Designing a nanobody against a Kushneria DUF3253 protein

The binder covers a mostly helical surface of a DUF3253 domain-containing protein from Kushneria, where hydrophobic side chains lie among charged ones. It is a nanobody with three binding loops, CDR1 to CDR3, numbered sequentially rather than by an antibody scheme. All structures and effects on binding here come from computer prediction, not measurement.

Target sequence: MSDVSEHAIADTLMALAHRRGRDKSFCPSEAARTLFDESHWREHMADVRQVAADLARQGRLDMLSRGSLLSPDVAHSGPIRLRLC

Starting binder: QVKLQQSGGGLVQPGGSLRLSCAASESISSFHAMGWYRQAPGNQRELVATILSSGTTIYADSVKGRFTISRDNAKNTVYLQMNNLEPGDTAVYYCNLIKLGPEGGNDQYWGQGTQVTVSS

Modelled complex:
């Protein structure tokens, strides 16, 4: 994935976070669905999760599982949600 | 309801250029993503280019350096400048505009499609 694609994913994740506010979490798949069409968005989910973790390392997003904060530095299997810090 | 009107397609020889337009019935400043997809017969629809409200652009690898996406907010229009066209660019091109929702769920709007044919 090119640097341009990473920037677009980051812009979209932050736009979603700001649109939803600090009180709401959202699914990372919303960024993929926004940037890519319905039949292709799933193949970008690894990239989306990587960018989300990078934003969390920067202190810009919270990563959550079942309401609990996750470390962006620890591998996590299973659903995550994102929220504006 | 947002309407998108596309124009600018046609038949062109390899190496030629076309400019596609997609005019929206309301201000495009309210959209997060504005882009172009294409679909050739027998293929899945694929992303060609997207411009975000921030100005960030995405291009498919197959069109980088040849296609340029742009917008004119005063005219509520998104453009795709396609240079050095190849037969592989033959497809129906669709514009797509996306608004982000406050509670989840994003609204997507699609143009009617414009045929581009690159033929020697």
């Amino acid at each position: 994935m090119s640097d341009v694609s990473e920037h677009a994913i980051a812009d979209t994740l932050m736009a979603l976070a700001h649109r939803r506010g600090r009180d709401k979490s959202f699914c990372p798949s919303e960024a993929a669905r926004t940037l890519f069409d319905e039949s292709h968005w799933r193949e970008h989910m690894a990239d989306v999760r990587q960018v989300a973790a990078d934003l969390a390392r920067q202190g810009r997003l919270d990563m959550l599982s079942r309401g609990s904060l996750l470390s962006p530095d620890v591998a996590h299997s299973g659903p995550i949600r994102l929220r504006l810090c | 309801q947002v309407k998108l009107q596309q124009s600018g397609g046609g038949l062109v020889q390899p190496g030629g250029s076309l400019r596609l337009s997609c005019a929206a019935s309301e201000s495009i400043s309210s959209f997060h993503a504005m882009g172009w997809y294409r679909q050739a017969p027998g293929n899945q629809r694929e992303l060609v280019a997207t411009i975000l409200s921030s100005g960030t652009t995405i291009y498919a690898d197959s069109v980088k350096g040849r296609f340029t996406i742009s917008r004119d907010n005063a005219k509520n229009t998104v453009y795709l400048q396609m240079n050095n066209l190849e037969p592989g660019d033959t497809a129906v091109y669709y514009c797509n505009l996306i608004k982000l929702g406050p509670e989840g769920g994003n609204d997507q709007y699609w143009g009617q499609g414009t045929q581009v044919t690159v033929s020697s």

In the starting model, binder H32 meets target T12, CDR2 lies against target H7, A8, D11 and L35, and CDR3 reaches target A15, L16, R19, R20, K24 and T34. Each step alters the parent sequence, meaning the best design so far, and is compared with it.

Q: What do L52M in CDR2 and I98F in CDR3 do?

A: The variant ranks far worse and is dropped. In the parent, binder L52 rests against target A8 and L35, and binder I98 against target T34. Both replacements are hydrophobic but differently shaped. No reliable complex is predicted, so the cause is unclear.

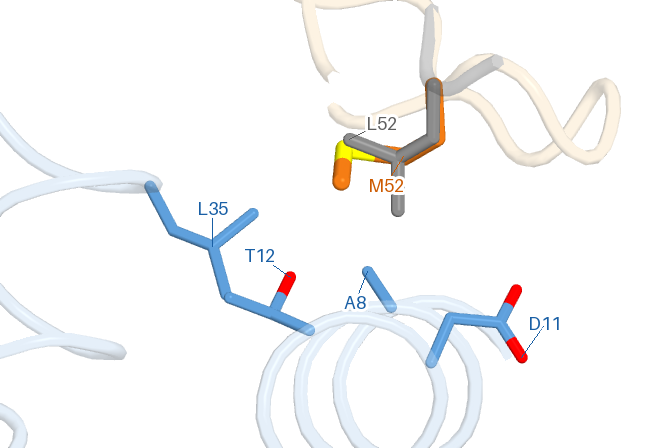
L52M near target A8, D11, T12 and L35, with the old side chain gray, the new one orange and target residues blue. Only one of the repeated predictions is pictured each time, with dashes for its possible hydrogen bonds; the text counts only contacts that most of the models share.

Q: How does H32Q in CDR1 fare with G104L in CDR3?

A: It is a poorer predicted binder, so the parent stays. Glutamine keeps histidine's hydrogen bond and close fit with target T12, while leucine, like glycine, only grazes target R20 and E30. These contacts do not explain the decline.

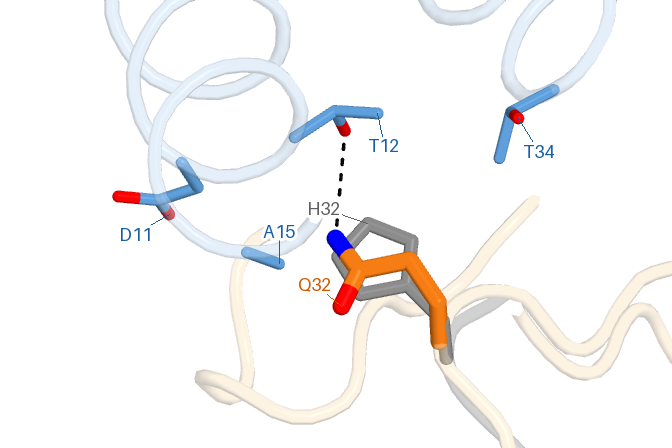
H32Q near target D11, T12, A15 and T34.

Q: What follows from G104D and N106Q, both in CDR3?

A: The variant is predicted to bind more tightly and becomes the parent sequence. Where glycine made little contact, binder D104 forms salt bridges with target R20 and R81, despite the like charge of target E30 nearby. The longer Q106 keeps the hydrogen bond to target T34 and also leans on it. Between them, binder G105 gains backbone hydrogen bonds to target R20 and E30. The loop seems better anchored, though neither replacement can take sole credit.

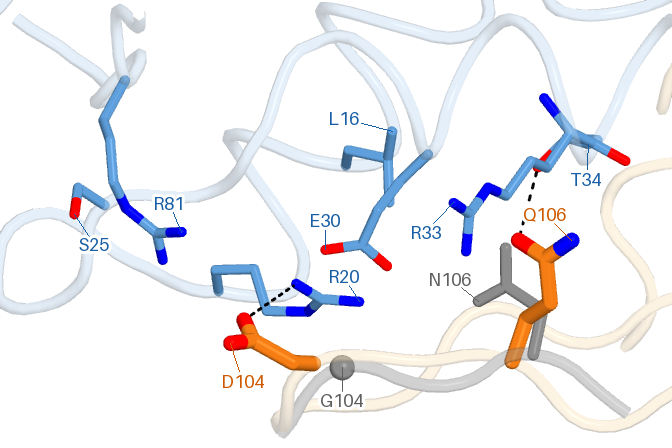
G104D and N106Q near target R20, E30, T34 and R81.

Q: What happens with L52N and S54R in CDR2?

A: Predicted binding is much weaker, and neither is kept. The binder moves elsewhere: its position 52 leaves target A8 and L35 to hydrogen-bond with target D73. Its position 54 trades a hydrogen bond with target D11 for a salt bridge with target D54, close to the like-charged target R57. A new salt bridge need not mean a better design.

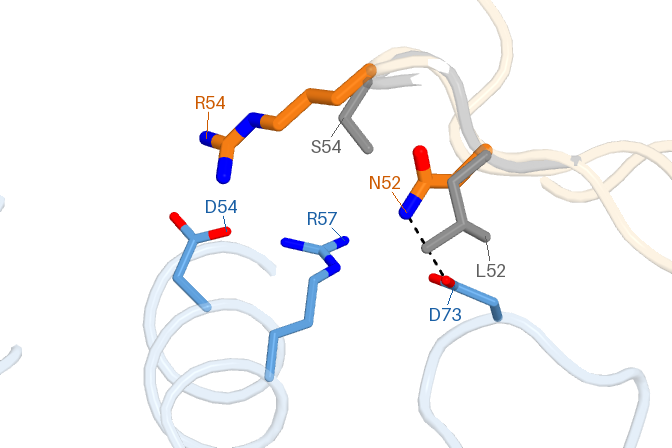
L52N and S54R near target D54, R57 and D73, with the old binder superimposed on the new placement.

Q: How do L52R in CDR2 and G105L in CDR3 affect the design?

A: They are predicted to be strongly deleterious and are discarded. No dependable arrangement emerges. Arginine brings charge to the hydrophobic contact with target A8 and L35, and leucine may restrict the backbone that bonded to target R20 and E30. Either could be responsible.

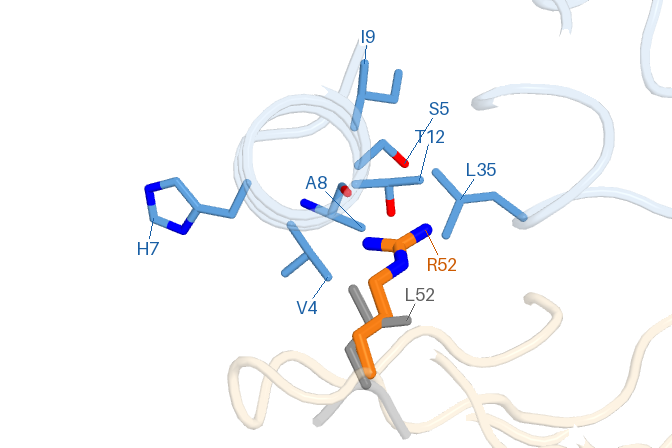
L52R near target A8, T12 and L35, with the variant superimposed on the earlier placement.

Q: What about T56V in CDR2 with G105N in CDR3?

A: This pair ranks worse and is set aside. Valine still touches target A8 but lacks the hydroxyl that bonded to target D11. Asparagine loses glycine's backbone bonds to target R20 and E30, and binder P102 and Q106 stop resting on target R19 and T34, respectively. Glycine's flexibility may matter here, although neither replacement at 105 is tested alone.

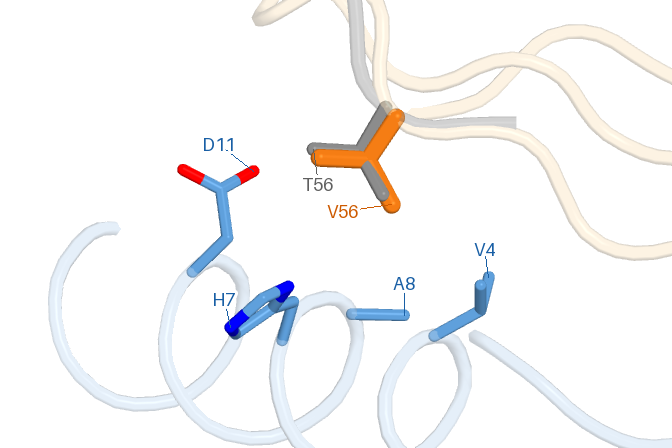
T56V near target H7, A8 and D11.

Q: What does D104E do in CDR3?

A: It is predicted to be neutral, and aspartate stays. The longer glutamate loses the salt bridges to target R20 and R81 and remains near target E30. Those bridges therefore seem dispensable.

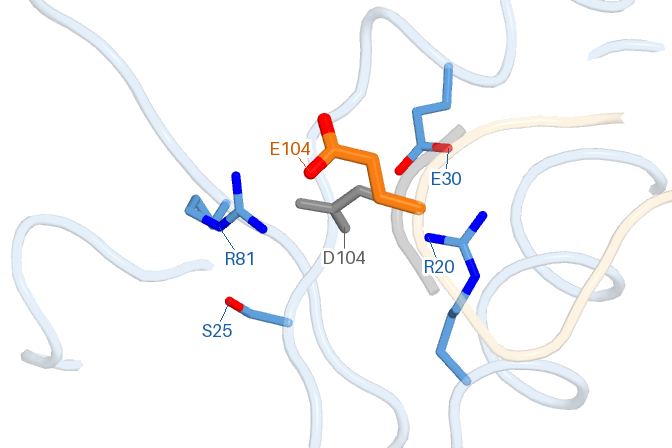
D104E near target R20, E30 and R81.

Q: How do A33P in CDR1 and L52P in CDR2 fare?

A: They make a far poorer predicted binder and are not retained. Binder A33 only brushes target T34 in the parent, while binder L52 contacts target A8 and L35. Proline restricts the backbone and removes its hydrogen-bond donor, so either loop may be distorted, but the complex is too uncertain to tell.

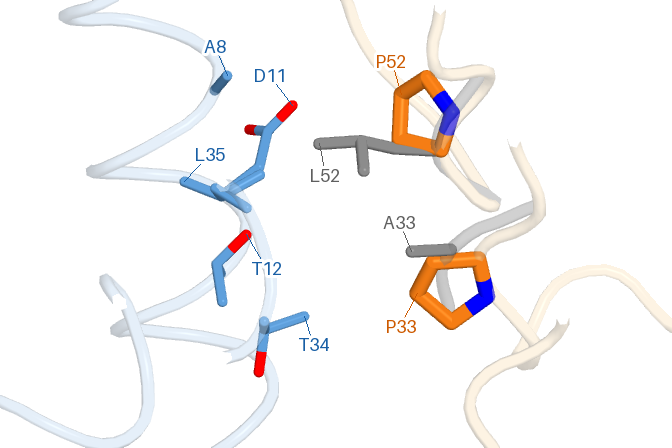
A33P and L52P near target A8, T34 and L35, with the variant superimposed on the earlier placement.

Q: What is the effect of S53D in CDR2?

A: It is predicted to strengthen binding greatly and is carried forward. Serine had no consistent target contact, whereas aspartate forms a salt bridge with target R19. The binder shifts: its S30 gains a backbone hydrogen bond to target R19, and its H32 leaves target T12 to rest on L16 and hydrogen-bond with T34. This lone replacement earns the credit, probably through both the charge pairing and the repositioning.

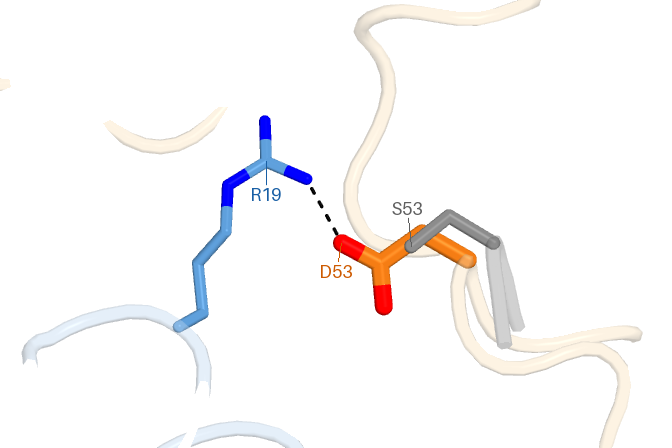
S53D near target R19, with the old binder superimposed on the new placement.

Q: What comes of L52A in CDR2 with G101S in CDR3?

A: The design ranks much worse and is dropped, with no trustworthy complex predicted. Binder L52 now lies against target D11 and A15, which alanine may be too short to reach. Serine may constrain the backbone at 101, which bonded to target R20. Every variant replacing L52 fares badly, suggesting that leucine's shape matters, but each also carries another replacement.

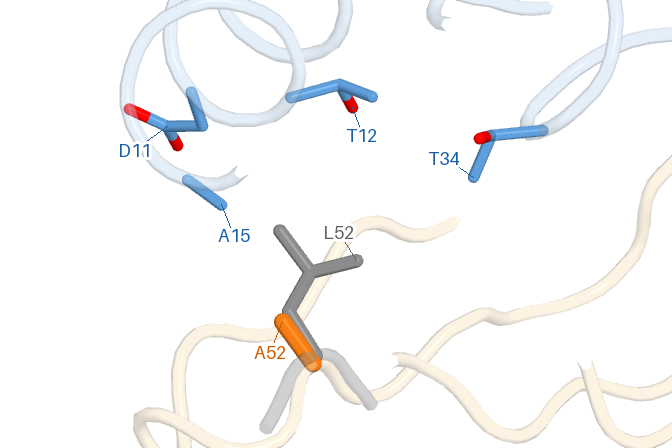
L52A near target D11, T12 and A15, with the variant superimposed on the earlier placement.

Q: What do G101I and D104V do in CDR3?

A: Predicted binding is about the same, so the parent stands. Neither hydrophobic side chain holds a lasting target contact. The backbone bond from binder 101 to target R20 disappears, as do binder D104's contacts with target C27, E30 and R81. Binder Q106 gains contact with target R33, but it is unclear why the losses cost so little.

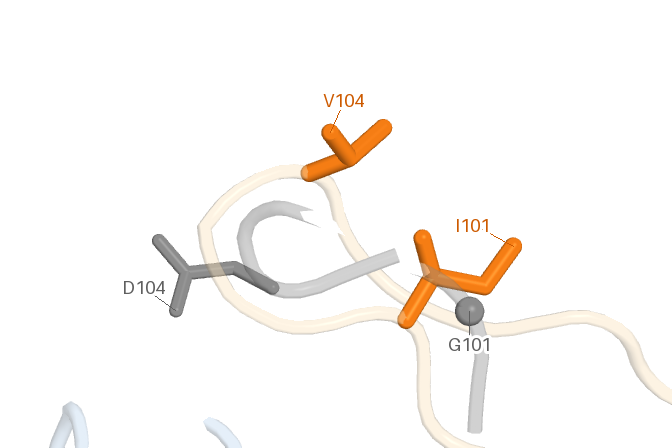
G101I and D104V, with the old binder superimposed on the new placement and no target residue close enough to draw.

Q: How does CDR3 respond to I98Y and P102D?

A: The variant ranks about level with the parent and is not adopted. Tyrosine keeps isoleucine's contact with target T34, reaches target R33 and hydrogen-bonds to target E30. Aspartate forms a salt bridge with target R20, which proline hardly met. Binder L52 and L100 lose target A15 and L16, respectively, perhaps offsetting the gains.

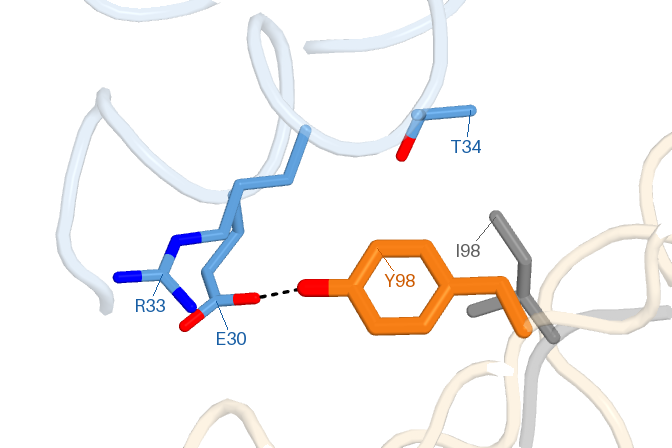
I98Y near target E30, R33 and T34.

Q: What does L100F do in CDR3?

A: Predicted binding hardly changes, and leucine is retained. Leucine nestles against target L16, R19 and R20, while the larger ring lies against E30 and R33 instead. Binder R45 gains a salt bridge with target E38, but binder S30 loses its bond to target R19. The contacts seem traded rather than improved.

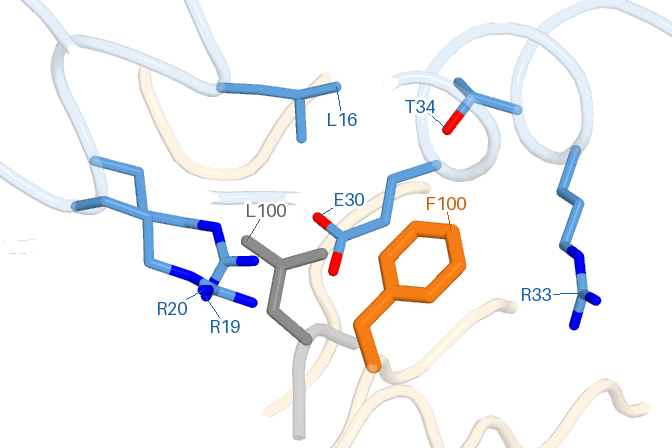
L100F near target L16, R19, R20, E30 and R33.

Q: What follows from I98V in CDR3?

A: It is predicted to be neutral and is not kept. The shorter valine loses contact with target T34, while binder Y37 gains a hydrogen bond to the backbone of target F36. Position 98 appears tolerant of size.

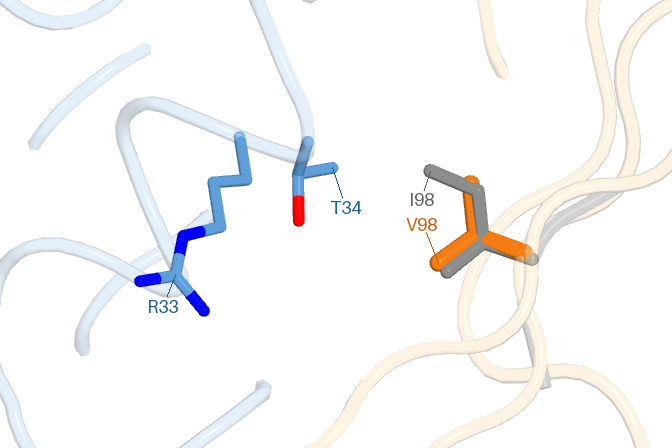
I98V near target R33 and T34.

Q: What happens with Q106N in CDR3?

A: The ranking is essentially unchanged, so glutamine stays. Glutamine hydrogen-bonds to the backbone of target E30, and the shorter asparagine still bonds to that residue. The backbone bond to target R20 passes from binder G105 to E103. Either amide seems to suit this polar spot.

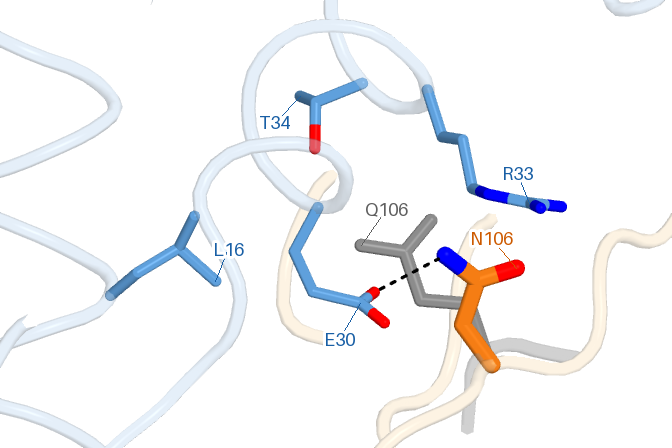
Q106N near target E30, R33 and T34.

Q: How does Y59A in CDR2 fare?

A: It is predicted to bind about as well and is not carried forward. Tyrosine only skims target D3, and alanine has no regular contact, so the ring probably contributes little to the interface.

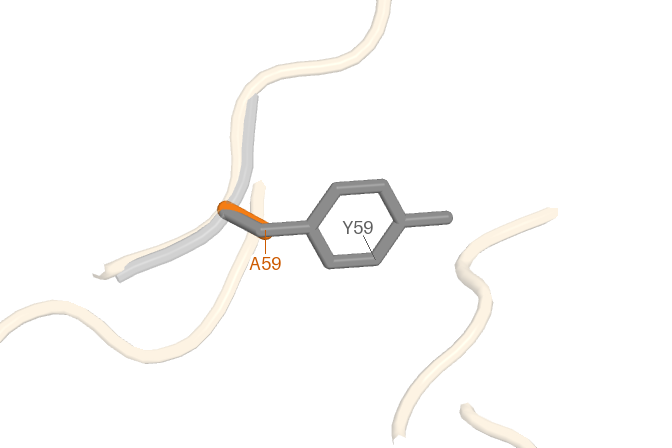
Y59A, with no target residue close enough to draw.

Q: What about G101T and E103Y in CDR3?

A: Together they are predicted to be neutral, leaving the parent in place. Threonine preserves the backbone bond to target R20, which evidently does not require glycine. Binder E103 scarcely met target R20, and tyrosine finds no stable partner.

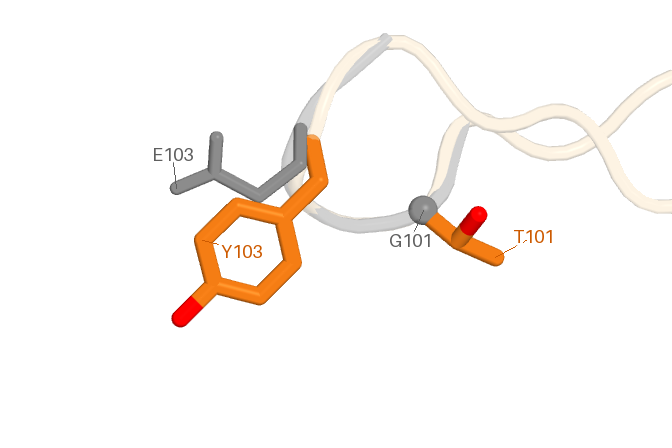
G101T and E103Y, with no target residue close enough to draw.

Q: What do H32F in CDR1 and Q108H in CDR3 do?

A: They give a better predicted binder, which becomes the parent sequence. Phenylalanine gives up histidine's hydrogen bond to target T34 but still touches L16 and T34, and extends to A15 and R19. Binder H108 keeps glutamine's bond to the backbone of target R33. A nonpolar ring plausibly suits this largely hydrophobic patch, though the replacements are not tested separately.

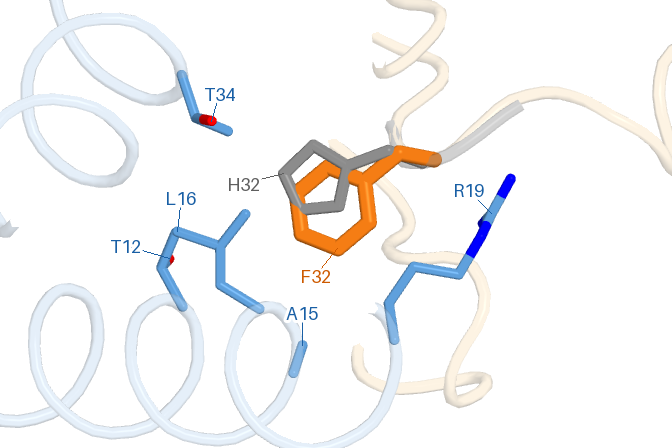
H32F near target A15, L16, R19 and T34.

Q: How do F32R in CDR1 and D104N in CDR3 fare?

A: The variant is predicted to bind more weakly and is discarded. Arginine keeps target L16 and forms a salt bridge with target E30, but loses the ring's other contacts and brings positive charge near target R19 and R20. Asparagine loses aspartate's contacts with target C27, E30, R33 and R81. Since other variants lose contacts at 104 without penalty, arginine is the likelier cause, although this is not isolated.

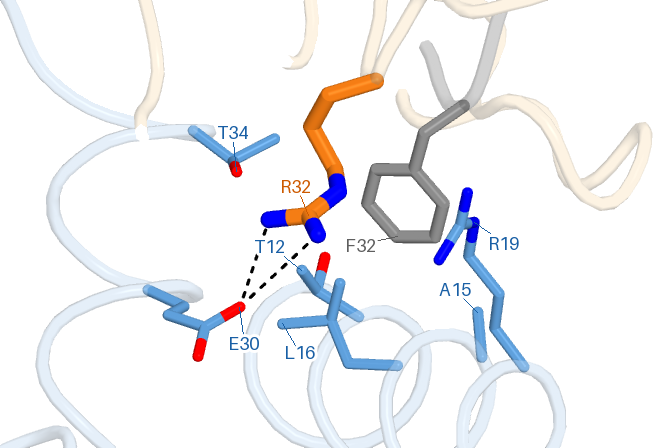
F32R near target A15, L16, R19, E30 and T34.

The best design overall carries H32F, S53D, G104D, N106Q and Q108H. It ranks far better than the start, and its interface is predicted with confidence.

Final binder: QVKLQQSGGGLVQPGGSLRLSCAASESISSFFAMGWYRQAPGNQRELVATILDSGTTIYADSVKGRFTISRDNAKNTVYLQMNNLEPGDTAVYYCNLIKLGPEDGQDHYWGQGTQVTVSS

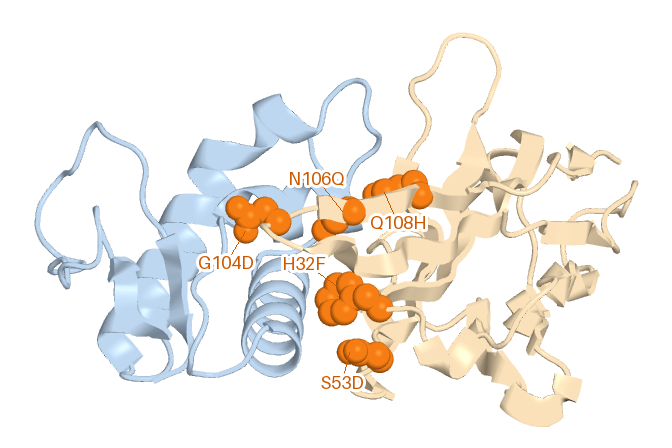
The final complex, with the target pale blue, the binder pale orange and side chains that differ from the start as orange spheres.

The predictions favor an acidic residue at binder 53, facing target R19, and a nonpolar ring at binder 32, against target A15, L16, R19 and T34. They favor keeping binder L52 against target T12 and A15, polar T56 beside target D11, and flexible G105 beside target R20, although that evidence comes from paired replacements.

In CDR3, binder D104 near target R81 and an amide at 106 near target E30 fit well, but substitutes at 104 can rank similarly. Binder positions 59, 98 and 100 to 103 also tolerate some change. The framework adds contacts, including binder R45 with target D37, that no replacement tests directly. The predictions argue against replacing L52, enlarging G105, introducing prolines at 33 and 52 together, or placing positive charge near target R19 and R20.